# Interface swaps in a nanobody against a ClpS domain protein

The target was the adaptor protein ClpS core domain-containing protein from Emiliania huxleyi.

Target sequence: KFKLLLFNDTMNKREYVARILQQSVPGLTAADAYLIMQKAHKSGMAVVGVFELAEAYCDLLKAGGLIASVTEDE

Starting nanobody, numbered sequentially along the chain: EVQLVESGGGLVQAGGSLRLSCAASGSTSNIHVMGWYRQAPGKQRVVVASITSFGIIFYSNSVKGRFTISRDNAKNTVYLQMNSLKPEDTAVYYCWLVLTDGTPYWGQGTQVTVSS

Modelled complex:
Amino acid sequence: KFKLLLFNDTMNKREYVARILQQSVPGLTAADAYLIMQKAHKSGMAVVGVFELAEAYCDLLKAGGLIASVTEDE
Amino acid sequence: EVQLVESGGGLVQAGGSLRLSCAASGSTSNIHVMGWYRQAPGKQRVVVASITSFGIIFYSNSVKGRFTISRDNAKNTVYLQMNSLKPEDTAVYYCWLVLTDGTPYWGQGTQVTVSS
């Protein structure tokens, strides 16, 4: 499993970021997506979660125009 | 529980085309994302293409412009149209999907072999 990260985004509106998060990452609620977006905005980065398919979700987030990466979960 | 059945693989000459299909059956009312990955002998799997129920689509750079992913939600089926095939596309192609609750499923794979 890998950790999926979302980074601060100055190009997209907050509502859009939250929507793409929810649409790209199965298992996130609207509230989860909004809190993750807020954390990335305030802190520069937020952990979206730890997933077996984190790379696939990262790819989908990038396809939606967001800034994301994966890292190994210890 | 969900079962995935792939079809459409085979042997094709370089430059040719194949269309892969993957039908999902069982508890399929809440599919969030479907996709394909491939694994060549001795290599790690790589994501080829994926599509969400919201219409977000990803292609890896190696297949962009040559492969097209689509889905038929009424049939719970995902397709991969593979054009302009290259020997480098030779791999076992696995269908996968993830339900809205985050539960993933994988197919057993179908071999695609592209001869020069």

All structures and outcomes here were inferred from computer predictions, and none was measured.

## CDR2 around target Gln23

The first design, p.Phe54Met, had a far weaker predicted hold on the target than the starting nanobody. In the binder's CDR2 loop, Phe54 had rested against Gln23 on a target helix. With methionine, the complex could not be modelled confidently, so there were no new contacts to read. A flat ring may suit the glutamine better than a flexible chain does.

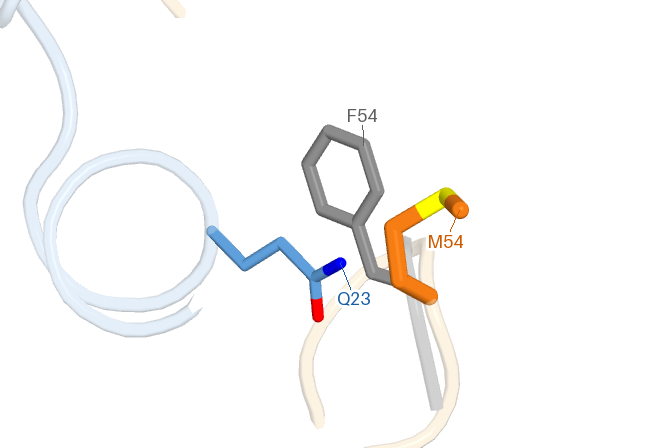
The p.Phe54Met swap beside target Gln23, with the old side chain gray, the new one orange and the target blue. Throughout, dashed lines are the polar contacts of just the one model drawn; the description keeps to bonds found in a majority of the models.

The p.Ile56Val variant was expected to leave the binder less able to bind. Ile56, also in CDR2, had reached target Ile20, Gln23 and Leu60. Valine, one carbon shorter, only grazed target Gln23, Ser24 and Leu60, which suggested that it left this partly hydrophobic patch underfilled.

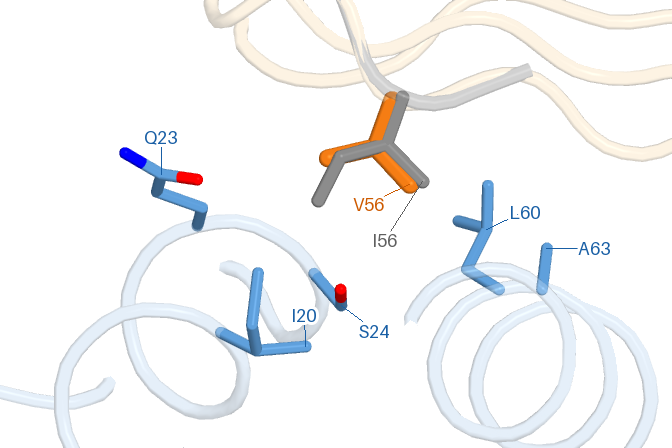
The p.Ile56Val swap among target Ile20, Gln23, Ser24, Leu60 and Ala63.

Edited by p.Phe54Leu + p.Asp101Asn, the nanobody was predicted to bind much less strongly. One swap removed the ring lying against target Gln23, and the other neutralized a CDR3 residue that had skimmed target Gly27. No reliable binding geometry emerged, and this design could not divide the loss between the swaps.

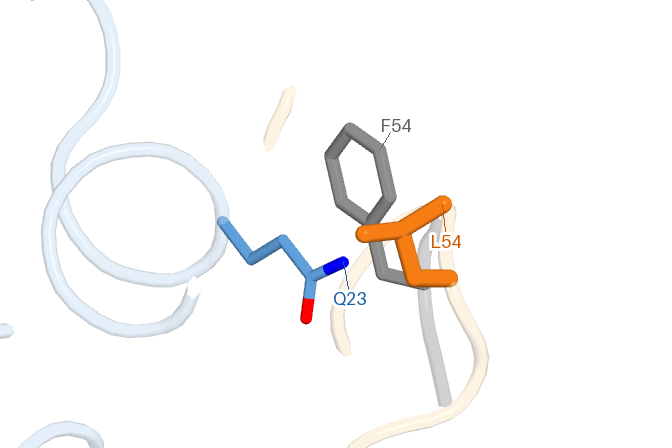
The p.Phe54Leu swap near target Gln23, with the variant overlaid on the parent's pose.

## The hydrophobic face from target Leu53 to Leu60

With p.Trp96Val + p.Val98Tyr in place, the binder fell far short of the parent sequence, still the starting nanobody, in predicted binding. In CDR3, Trp96 had covered target Leu53 and Ala56, while Val98 had met target Pro26 and Tyr57. The pair moved the aromatic bulk from position 96 to 98 and gave no trustworthy pose. Tyrosine may have been too large there, but neither swap was tested alone.

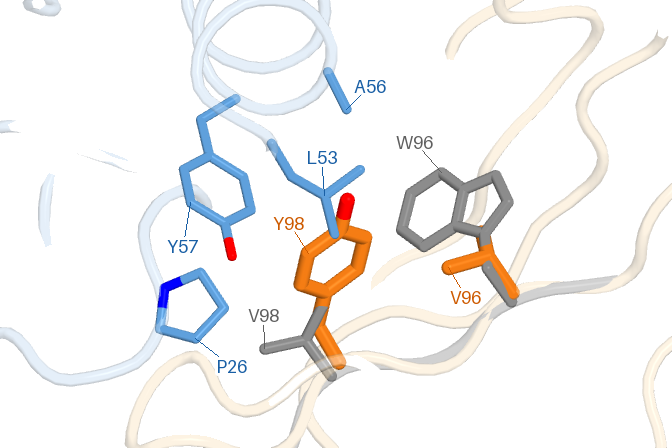
The p.Trp96Val + p.Val98Tyr swaps overlaid on the parent's pose, with target Pro26, Leu53, Ala56 and Tyr57.

Against the parent sequence, p.Ser50Met likely won on computed binding. The small, polar serine in CDR2 had hardly reached target Leu60, whereas methionine lay against both Ala56 and Leu60, a helical turn apart. Covering them with a long nonpolar chain apparently outweighed the loss of contact between binder Val98 and target Tyr57, and between binder Trp106 and target Leu53. This design became the parent sequence.

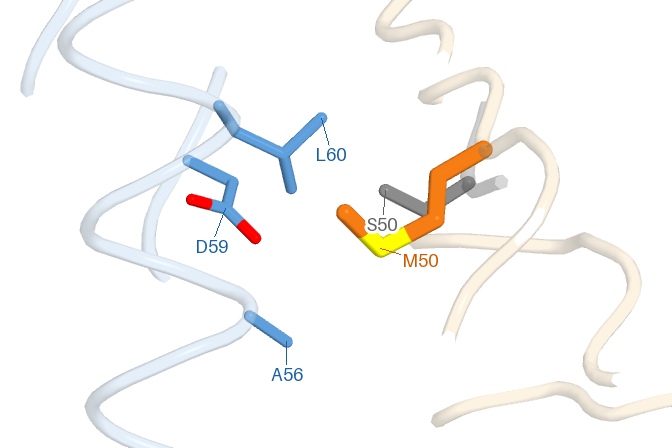
The p.Ser50Met swap beside target Ala56, Asp59 and Leu60.

## Binder position 56 and the CDR3 tip

Predicted binding with p.Ile56Val worsened on the Met50 background too. Where isoleucine had engaged target Ile20, Gln23 and Leu60, valine kept close contact only with Leu60. Its shorter reach was again the probable cause, and the swap was dropped.

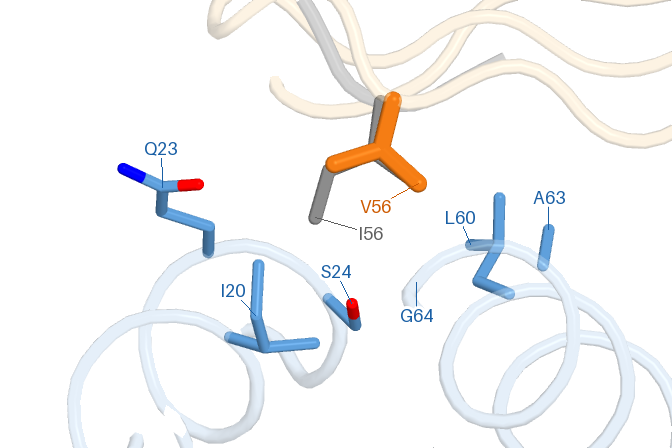
The p.Ile56Val swap with target Ile20, Gln23, Ser24, Leu60, Ala63 and Gly64.

In the p.Ile56Val + p.Thr100Asn variant, the binder's modelled hold was far weaker than the parent's. Val56 made only glancing contacts across its patch. In CDR3, Asn100 kept threonine's backbone-to-backbone hydrogen bond with target Gly27, a bond that needs no particular side chain. The drop was larger than with p.Ile56Val alone, so asparagine seemed to add a cost, though its own contacts did not show why.

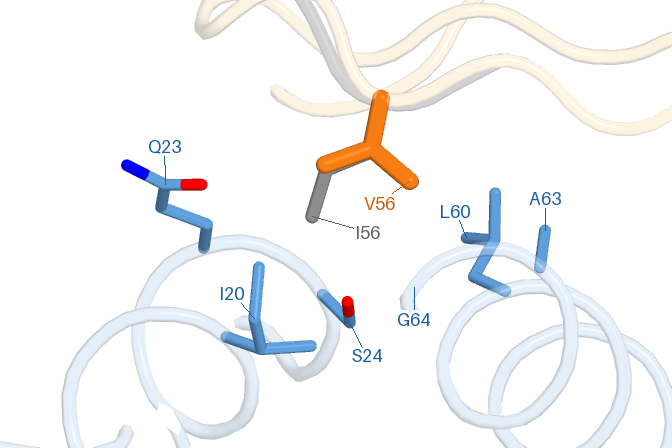
The p.Ile56Val swap of the double variant, facing target Ile20, Gln23, Leu60 and their neighbours.

The p.Ile56Val + p.Thr100Asn + p.Gly102Gln variant was expected to leave the binder better able to bind than the parent sequence. Gly102 in CDR3 had only brushed target Pro26 and Tyr57. Glutamine hydrogen-bonded to the target's Pro26 backbone and to Tyr57, and leaned against Phe51 and Tyr57. Binder Asn100 kept its backbone bond, Val56 now sat against target Gln23 and Leu60, and binder Thr52 gained a hydrogen bond to the Gln23 backbone.

Only p.Gly102Gln separated this design from the previous one, so it accounted for the turnaround in this background. Glutamine probably suited the site because it had the length to reach the aromatic residues and an amide to pair with polar groups there. All three swaps were carried forward, without evidence that the other two helped.

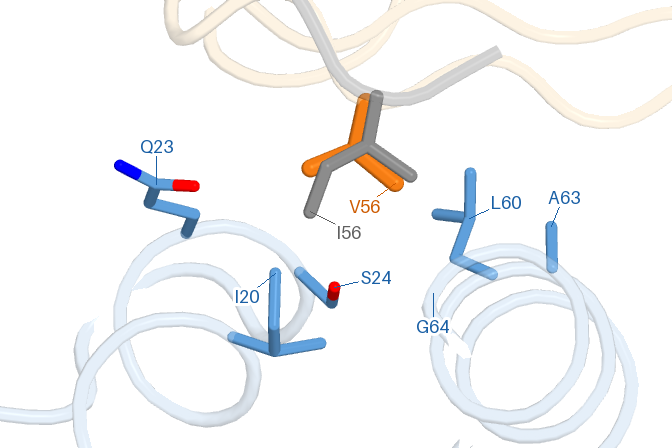
The p.Ile56Val swap of the triple variant, facing target Ile20, Gln23, Leu60 and their neighbours.

## Along the target's Leu60 helix

Edited by p.Met50Ala, the new parent was predicted to bind far less strongly. Methionine had spanned target Ala56 and Leu60, but alanine scarcely reached Leu60. Binder Phe58 picked up a contact with Leu60, while binder Pro104 lost its contact with target Leu53. Taken with the earlier serine, this implied that position 50 needed length as well as nonpolar character.

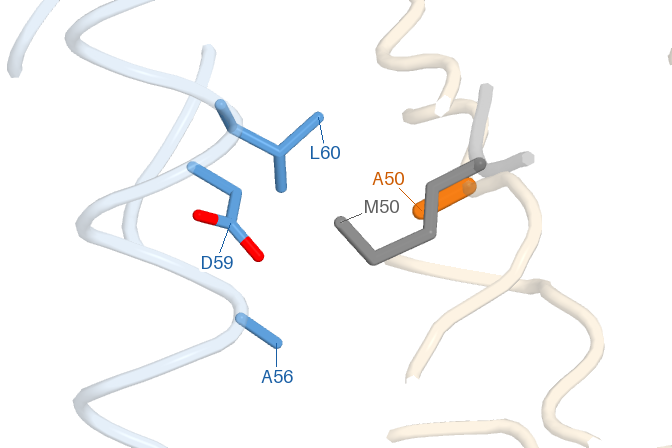
The p.Met50Ala swap beside target Ala56, Asp59 and Leu60.

With p.Pro104Trp in place, the binder roughly matched the parent sequence in predicted binding. The CDR3 proline had touched target Leu53, in the loop before the helix, and tryptophan extended the contact to target Glu52. The extra surface brought no clear benefit, perhaps because a charged glutamate offers little to a large hydrophobic ring. Proline stayed.

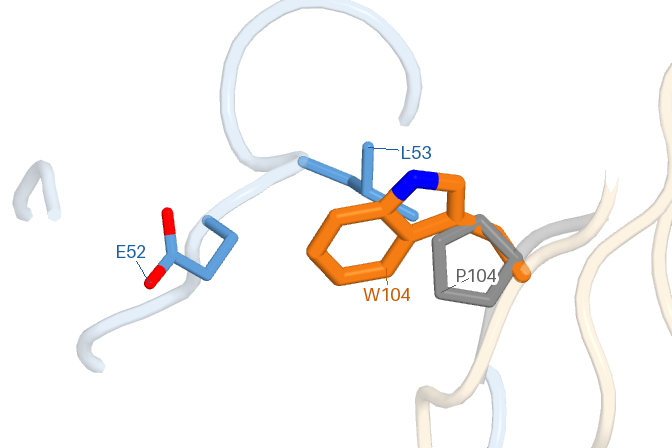
The p.Pro104Trp swap next to target Glu52 and Leu53.

Against the parent sequence, p.Thr52Val + p.Phe58Gln likely lost on computed binding, and by a wide margin. In CDR2, Thr52 had hydrogen-bonded to the target's Gln23 backbone and touched Leu60, while Phe58 had lain over target Asp59 and Ala63. Valine resembles threonine in shape but lacks its hydroxyl, and glutamine gave up the aromatic face. The variant could not be placed with confidence, and either loss could have been responsible.

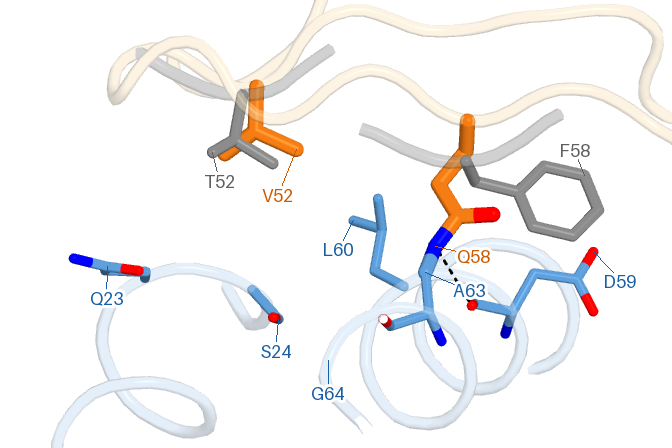
The p.Thr52Val + p.Phe58Gln swaps with target Gln23, Ser24, Asp59, Leu60, Ala63 and Gly64.

## Target Gln23 and the Pro26 loop

Modelled binding with p.Phe54Leu, this time on its own, worsened. Leucine still rested against target Gln23, as phenylalanine had, so the contacts did not explain the drop. Like the methionine result, it pointed to a preference for an aromatic ring at binder position 54.

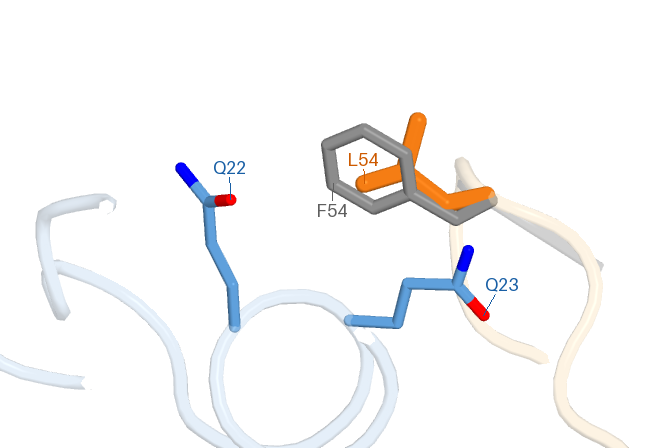
The p.Phe54Leu swap beside target Gln22 and Gln23.

In the p.Leu99Pro variant, the binder's predicted hold was essentially unchanged. Both residues at this CDR3 position only grazed target Pro26. Binder Asn100 traded its backbone hydrogen bond with target Gly27 for simple contact, and His32 in CDR1 settled against target Gln23. These shifts may have offset one another, and the swap was not kept.

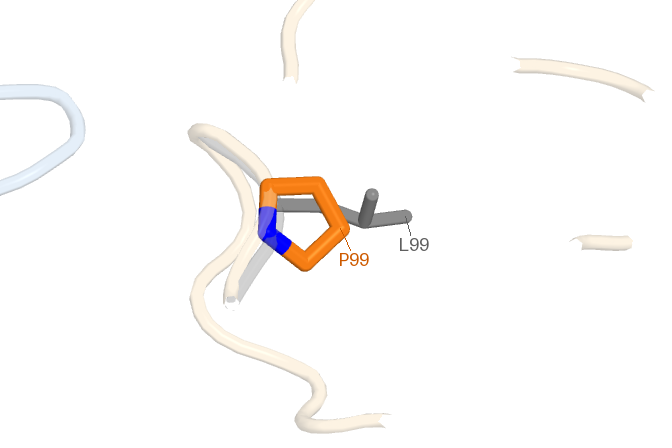
The p.Leu99Pro swap, with no target residue near enough to be drawn.

## CDR3 near target Leu53, and binder position 54

The p.Val98Ile variant was expected to leave the binder much less able to bind. Isoleucine kept valine's contact with target Leu53 and added Tyr57. However, binder Trp96 lost its contact with target Ala56, and binder Pro104 lost its own with Leu53. The extra carbon may have displaced its neighbours, which would also fit the poor showing of the earlier design containing Tyr98.

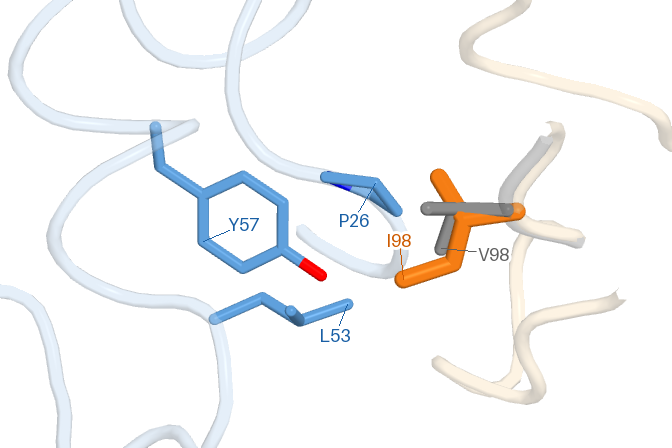
The p.Val98Ile swap among target Pro26, Leu53 and Tyr57.

Edited by p.Phe54Tyr + p.Trp96Leu, the nanobody was predicted to bind more strongly. Tyr54 preserved the ring against target Gln23 and added a hydroxyl, although no new hydrogen bond appeared. Leu96 made no consistent target contact where tryptophan had covered Leu53 and Ala56, and binder Pro104 also drew away from Leu53. The contacts did not explain the gain, and neither swap could be credited alone. Both entered the parent sequence.

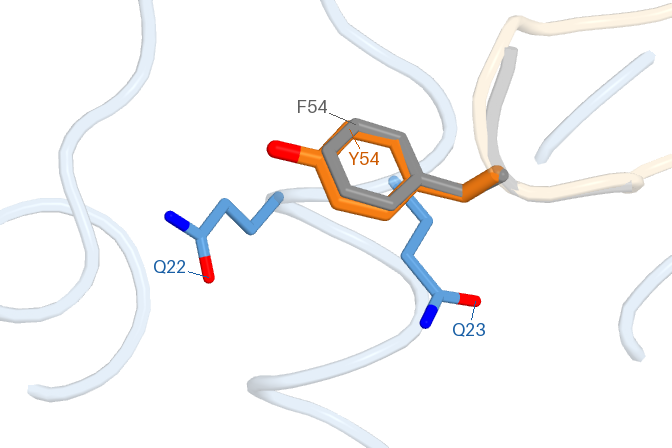
The p.Phe54Tyr swap beside target Gln22 and Gln23.

Predicted binding with p.Pro104Leu held about level. Proline had only skimmed target Glu52 and Leu53 in this parent, and leucine made firmer contact with Leu53. Meanwhile, binder Val98 shifted from target Leu53 to Pro26, so one binder residue may simply have taken over from another. The swap was not carried forward.

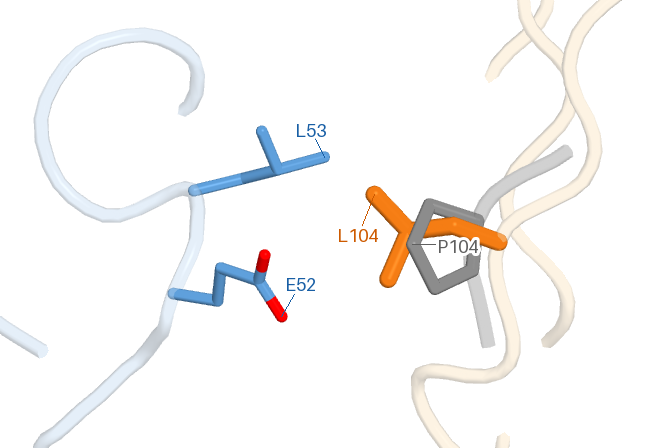
The p.Pro104Leu swap next to target Glu52 and Leu53.

## The whole interface

The best design was p.Ser50Met + p.Phe54Tyr + p.Ile56Val + p.Trp96Leu + p.Thr100Asn + p.Gly102Gln. It had a confidently modelled interface and was predicted to bind far better than the starting nanobody.

Final sequence: EVQLVESGGGLVQAGGSLRLSCAASGSTSNIHVMGWYRQAPGKQRVVVAMITSYGVIFYSNSVKGRFTISRDNAKNTVYLQMNSLKPEDTAVYYCLLVLNDQTPYWGQGTQVTVSS

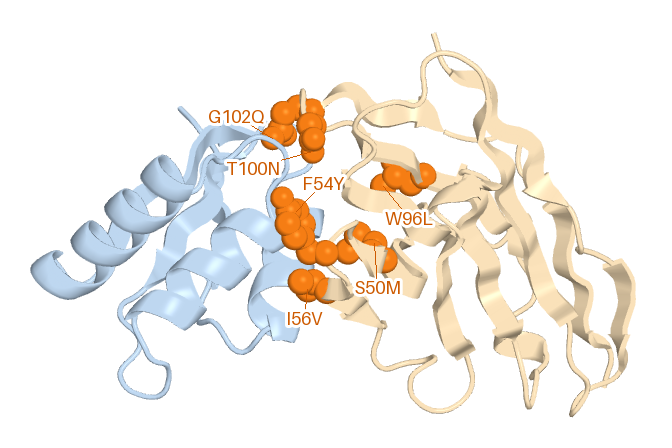
The final complex, with the target pale blue, the binder pale orange and side chains that differ from the start as orange spheres.

The predictions favored a binder that covered the target's Leu60 helix with nonpolar side chains and hydrogen-bonded to the backbone from Gln23 to Gly27. The clearest gains came from a long hydrophobic Met50 over target Ala56 and Leu60, and from Gln102 reaching target Pro26, Phe51 and Tyr57. Binder Val33, Thr52 and Val56 also surrounded Leu60, with Phe58 over target Asp59 and Ala63. Binder His32 and Thr52 bonded to the backbone of target Gln23, and Asn100 to that of Gly27.

They also favored an aromatic ring at binder position 54 and a compact valine at 98. At 56, isoleucine beat valine whenever that was the only difference. Tryptophan at 96 was dispensable, at least alongside Tyr54, and the swaps tried at 99 and 104 made little difference. The changes to avoid, on these predictions, were a short side chain at 50, a nonaromatic one at 54, more bulk at 98, and losing the Thr52 hydroxyl together with the Phe58 ring.